# Side-chain swaps in a minibinder against a hydrogenase maturation protease

The target was a bacterial hydrogenase maturation protease.

Target sequence: MARVVVVGVGNPLMGDDGVGQAVLQRLKGRLPEWVELVDAGCDSLDALLDAKDADLVVLVDAIDAQKPAGTLYRFSAETIRNSAIPSNRISLHQLSLKECLALAELSGFDPEKLVVVGVQPAVVEPRMRLSDTVAEKLPDLIDLVEQEIRRICDDKNREKAERGGA

Starting binder: SSLFSGEQLELIELLFEYFLFKFRRKYGNSGNPEMFRRFLSQFLDPNSPKQRAIIDIMVEMFEERMAEEAAQ

The predicted pose of the binder on its target:
Amino acid sequence: MARVVVVGVGNPLMGDDGVGQAVLQRLKGRLPEWVELVDAGCDSLDALLDAKDADLVVLVDAIDAQKPAGTLYRFSAETIRNSAIPSNRISLHQLSLKECLALAELSGFDPEKLVVVGVQPAVVEPRMRLSDTVAEKLPDLIDLVEQEIRRICDDKNREKAERGGA
Amino acid sequence: SSLFSGEQLELIELLFEYFLFKFRRKYGNSGNPEMFRRFLSQFLDPNSPKQRAIIDIMVEMFEERMAEEAAQ
């Protein structure tokens, strides 16, 4: 059985920066019990280091890649490394996504196991709810997360069928 | 040593600041290098030659930071 970890990232007290946690809330009870749901808060690196032996890590975050609000993203580790995604540092010790990935990789995390699923935020300010723009995209964002989980499960099933003939 | 590139050493310095911050949140400013090494071993594998080298470098950075702060 694959080990899959879905990591929600961000601060839910800061408007659309809470989208990762919103996705986790919507996924409760919808996924197989063996899929782990992790609220990382603002410490993505800790979550990646705890998931070094996972087959797939799906990191869910609000990402400012300078596109219209509500734009959905699916990034591989290679895309994150090569991107100019701005740092969203709120404090001196908060890491950007690019820094977090680089440090996780140095610390033994296999970057090929990471998929980042995100949405362009509309509102990032003290606010206990998502903007209408991002909230309208939640179903599509959740579908992207579920698609990644199905992909890894389908790959494991094909590998087992092809090797064993069962 | 020169096992790491300049870019990699910059990343190790950043990793050091990250773990120093976490360590001090948990243990305050009273920790010592042996405590820091043990703390790092919860996140990095000391049986991996590369990760052990990174641990060793960060412990040296901790010793230097302690010496700098003691000279203040």

All structures and binding effects described here were computed, not measured.

## Mutant 1: L14I

The binder's Leu14, in helix 1, packed against the target's Leu95, Glu99 and Leu103. Swapping it for isoleucine gave a large predicted loss. Ile14 only grazed the target's Ile90, Leu95 and Leu103, suggesting that a side chain branched close to the backbone filled this site poorly.

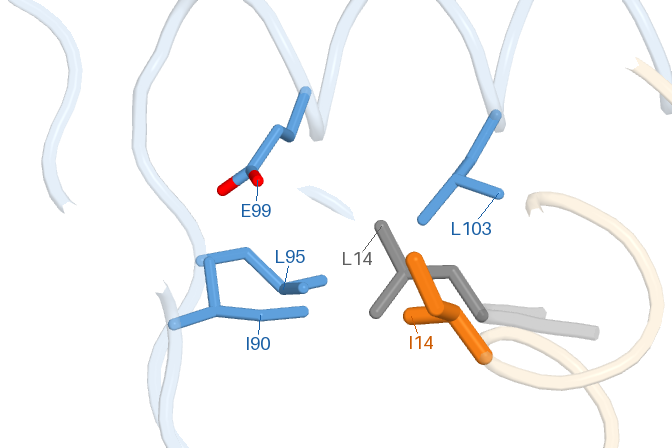
L14I near target Ile90, Leu95, Glu99 and Leu103, with the old side chain gray, the new one orange and target residues blue. Only one of the repeated predictions is pictured each time, with dashes for its possible hydrogen bonds; a bond that most other predictions lack is treated as absent in the text.

## Mutant 2: I54L

Ile54, in the binder's helix 3, rested on the target's Leu106. Leucine was computed to be favorable and became part of the running best. It kept that contact, and the binder's Phe4 now also packed on Leu106, perhaps completing a snugger hydrophobic cluster.

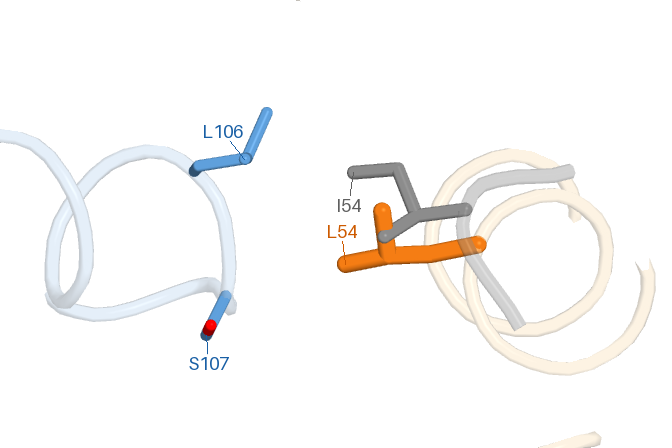
I54L beside target Leu106 and Ser107.

## Mutant 3: L15D

The binder's Leu15, in helix 1, lay against the target's Leu103. Aspartate was expected to hurt badly. No reliable bound arrangement emerged, plausibly because burying a charge against leucine is costly.

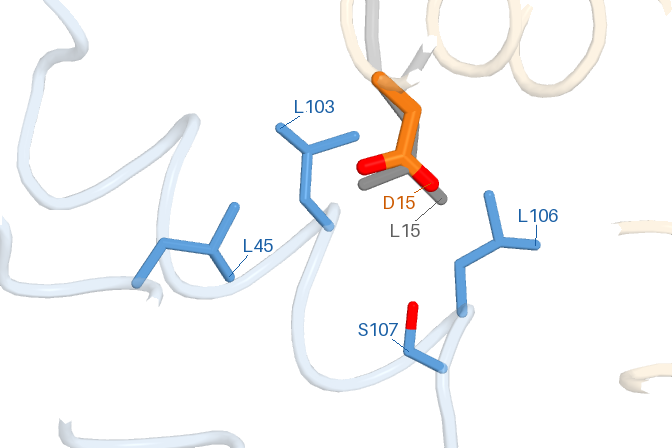
L15D with target Leu45, Leu103, Leu106 and Ser107.

## Mutant 4: S1N

Ser1, at the binder's amino terminus, had no lasting contact with the target. Asparagine left predicted binding about the same and was not kept. It too stayed clear of the interface.

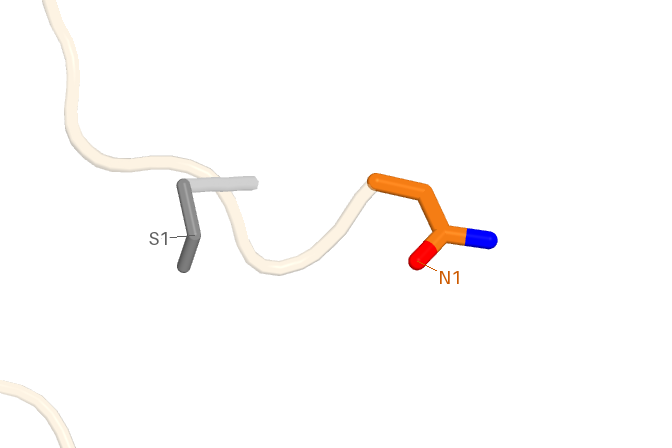
S1N, with the old binder laid onto the new pose and no target residue near enough to draw.

## Mutant 5: Q42R+F43Y+Q51E

In the binder's helix 2, Gln42 had no stable contact, while Phe43 packed on the target's Leu49 and hydrogen-bonded through its backbone to Lys52. The binder's Gln51, in helix 3, hydrogen-bonded to that lysine and rested on the target's Ser107.

The swaps produced a predicted gain, and all three entered the running best. Tyr43 preserved the old contacts and added a hydrogen bond to the target's Asp46. Glu51 formed a salt bridge with Lys52 while staying on Ser107, and Arg42 remained unengaged. Better polar pairing probably contributed, though no swap was tested alone.

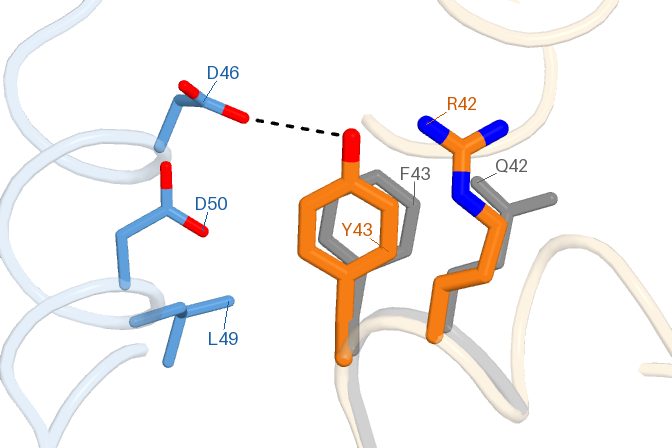
F43Y and Q42R near target Asp46, Leu49 and Asp50.

## Mutant 6: Q8D

The binder's Gln8, in helix 1, leaned on the target's Leu106. Aspartate was computed to be neutral, so glutamine stayed. The shorter side chain scarcely reached Leu106, suggesting that this contact mattered little.

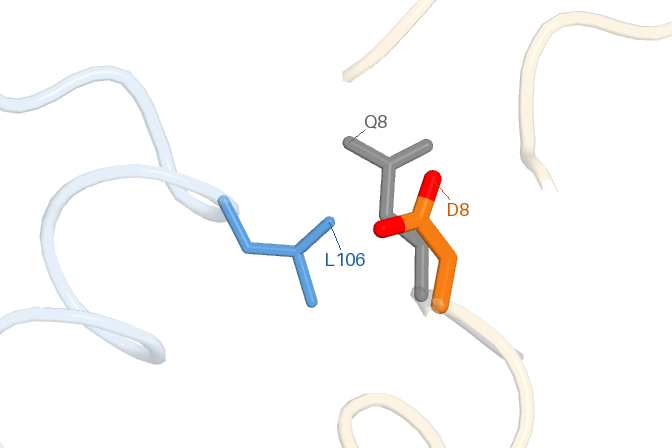
Q8D beside target Leu106.

## Mutant 7: N32S+Y43K+D45R

Of the binder's loop residues, Asn32 had no persistent contact and Asp45 brushed the target's Lys52. The binder's Tyr43 engaged the target's Asp46, Leu49 and Lys52.

Predicted binding hardly moved, and the running best stood. Ser32 stayed unengaged, but Lys43 formed a salt bridge with the target's Asp46. Arg45 formed one with the target's Asp53 and hydrogen-bonded around Leu49, Asp50 and Lys52. Meanwhile, the binder's Lys22 lost its bridge to Asp46, and its Leu44 shifted from Ser107 to Leu49 and Lys52. New and lost interactions may have cancelled out.

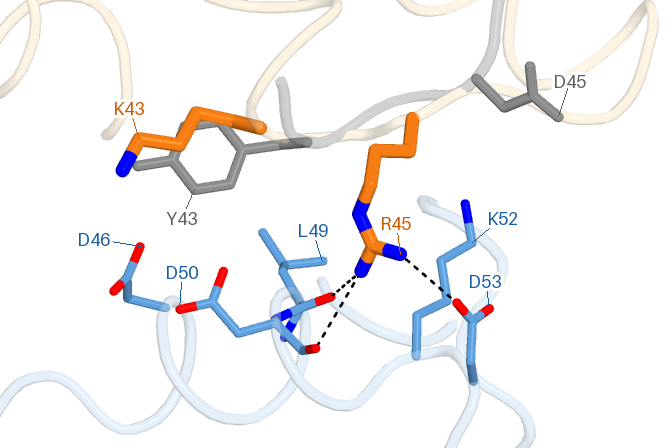
Y43K and D45R with target Asp46, Leu49, Asp50, Lys52 and Asp53.

## Mutant 8: S48N

Ser48 sat in a binder loop without a regular partner on the target. With asparagine there was no clear predicted change, and serine remained. Asn48 found no partner either.

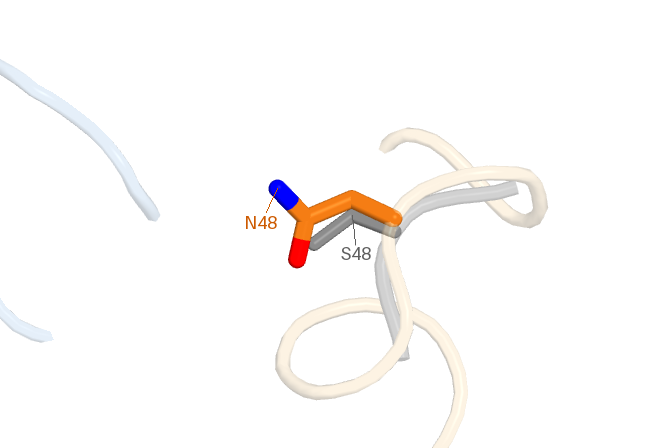
S48N, with no target residue close enough to show.

## Mutant 9: F4M+I12T+E51A

The binder's Phe4, in the opening loop, packed on the target's Leu106, which Ile12 in helix 1 just skimmed. The binder's Glu51 contacted the target's Lys52 and Ser107.

The result was a large predicted loss. Met4 and Thr12 made no lasting contacts, and Ala51 only grazed Leu106. The binder shifted, and its Leu11 left the target's Ala102 and Leu103, although its Leu15 and Phe19 found new packing. Losing both an aromatic contact and a salt bridge may have unsettled the pose.

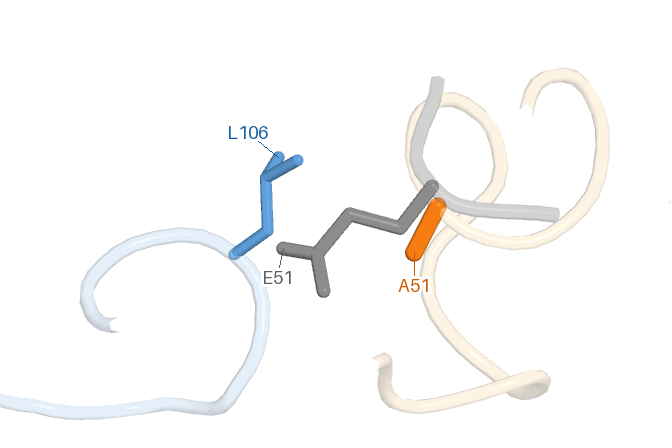
E51A near target Leu106, with the old binder superimposed on the new pose.

## Mutant 10: L14V+K22L+L44N

The binder's Leu14 packed on the target's Leu95, Glu99 and Leu103. Its Lys22, also in helix 1, formed salt bridges with the target's Asp43 and Asp46, and its loop residue Leu44 rested on Ser107.

This set was computed to be strongly unfavorable. Val14 reached only Leu103, and Leu22 lost touch with the target, although Asn44 added a hydrogen bond to Ser107. Valine branches like isoleucine, so it may have repeated the problem of mutant 1, with the missing charge as another possible cause.

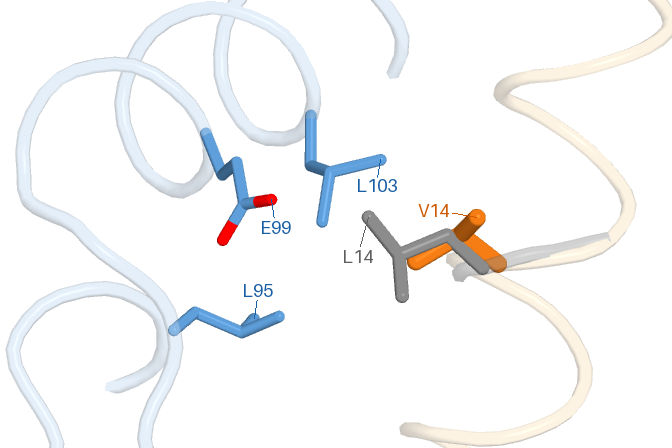
L14V with target Leu95, Glu99 and Leu103.

## Mutant 11: S41E

The binder's Ser41, in helix 2, did not consistently touch the target. Glutamate was expected neither to help nor to hurt and was dropped. Its charge found no target partner.

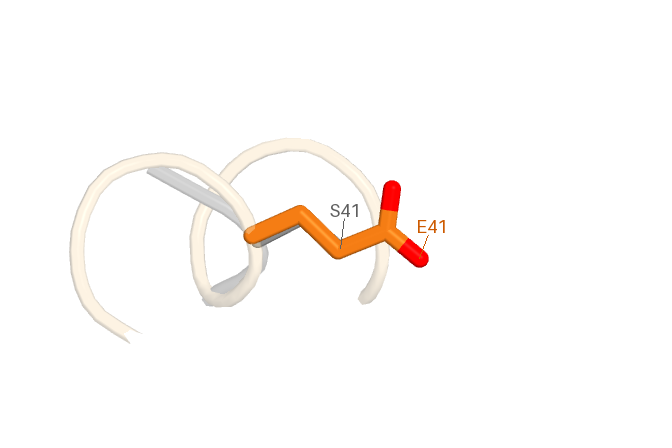
S41E, with no target residue within drawing range.

## Mutant 12: F19V+F21N+E51N

In the binder's helix 1, Phe19 lightly touched the target's Leu49 and Phe21 packed on His93. The binder's Glu51 paired with the target's Lys52.

A large predicted loss followed. Val19 and Asn51 made no stable contacts, Asn21 merely brushed the target's Gln94, and the binder's Tyr18 lost its hydrogen bond to the target's Asp43. Reduced aromatic packing and the missing salt bridge could each have contributed.

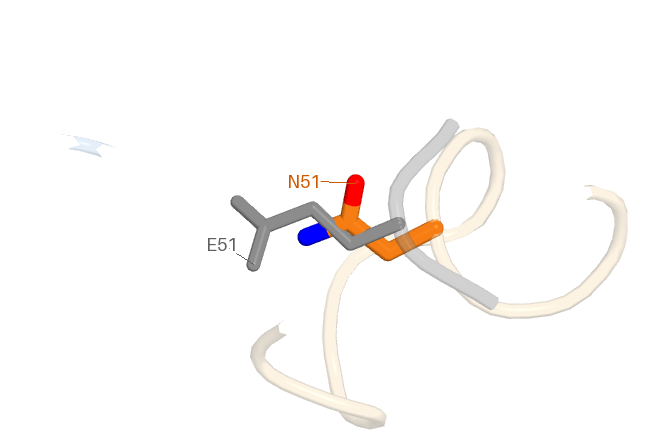
E51N, with the old binder overlaid on the new pose and no target residue near enough to draw.

## Mutant 13: Y43M+E51L+L54M

The binder's Tyr43 and Glu51 made polar contacts with the target's Asp46 and Lys52, while its Leu54 packed on Leu106.

The combination was computed to be unfavorable. Met43 barely reached Asp46 and Leu49, Leu51 kept only the packing on Ser107, and Met54 stayed on Leu106. The binder's Lys22 also parted from Asp46. Hydrophobic side chains apparently could not replace the polar pairings, though the individual effects were not separated.

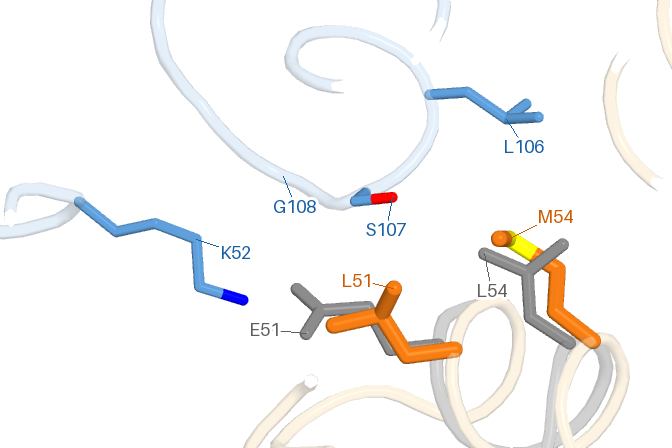
E51L and L54M with target Lys52, Leu106, Ser107 and Gly108.

## Mutant 14: F4L+Y43W+E51Y

The binder's Phe4 lay on the target's Leu106, its Tyr43 on Asp46, Leu49 and Lys52, and its Glu51 on Lys52 and Ser107. These swaps were expected to hurt severely. The complex could not be modelled with confidence, so contacts offered no explanation, though crowding by the larger rings was a possibility.

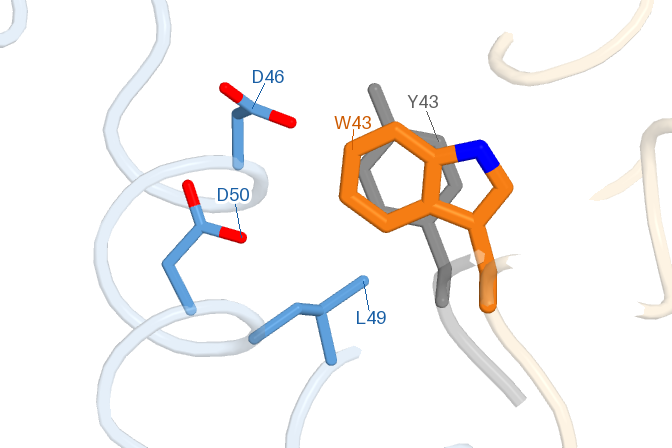
Y43W near target Asp46, Leu49 and Asp50.

## Mutant 15: L44Q

The binder's Leu44 packed from its loop onto the target's Ser107. Glutamine brought a predicted loss. Gln44 held no lasting contact, perhaps because its polar tip preferred water.

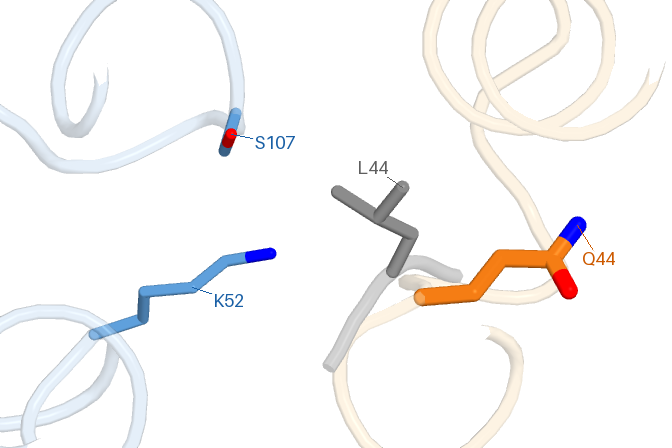
L44Q beside target Lys52 and Ser107.

## Mutant 16: Y18M

The binder's Tyr18, in helix 1, packed on the target's Asp43, Leu45 and Leu95, and hydrogen-bonded to Asp43 and the backbone of Asp46. Methionine was computed to be highly unfavorable. It retained only the Leu95 contact, probably because it offered neither a broad ring nor a hydroxyl.

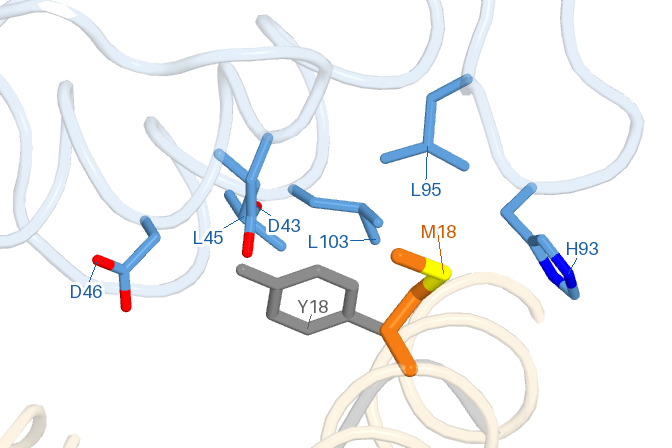
Y18M with target Asp43, Leu45, Asp46, His93, Leu95 and Leu103.

## What the predictions favor

The best design carried Q42R+F43Y+Q51E+I54L, with a confidently modelled interface and a large predicted gain over the start.

Final binder: SSLFSGEQLELIELLFEYFLFKFRRKYGNSGNPEMFRRFLSRYLDPNSPKERALIDIMVEMFEERMAEEAAQ

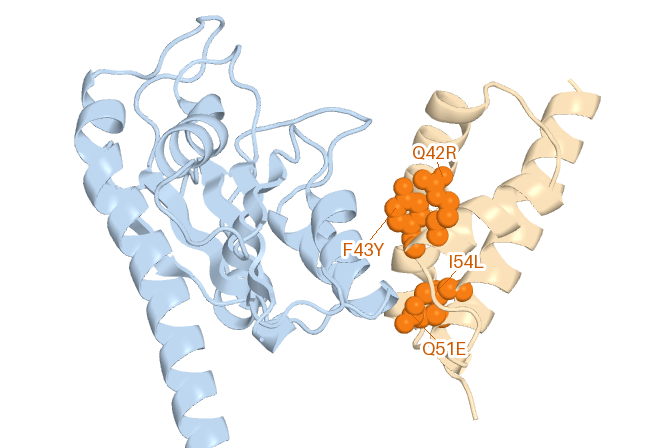
The final complex, with the target pale blue, the binder pale orange and side chains changed from the start as orange spheres.

The predictions favor hydrophobic cover for the target's Leu95, Ala102, Leu103, Leu106 and Ser107. The binder supplied it with leucines at 11, 14, 15, 44 and 54, joined by Phe4, while its Phe21 covered the target's His93. Shape mattered, as leucine was preferred to isoleucine at both 14 and 54.

The target's charged residues call for complementary partners. The binder's Tyr18 combined packing with hydrogen bonds, and its Lys22 paired with Asp43 and Asp46. Its Tyr43 reached Asp46 and its Glu51 met Lys52, although support for these last three positions came only from combined swaps.

The predictions argue against early branching at binder position 14, aspartate at 15, methionine at 18 and glutamine at 44. They also counsel against giving up the charge pairs, since every combination that removed Glu51 or Lys22 was computed to be unfavorable. Swaps away from the interface, at 1, 41 and 48, made little predicted difference.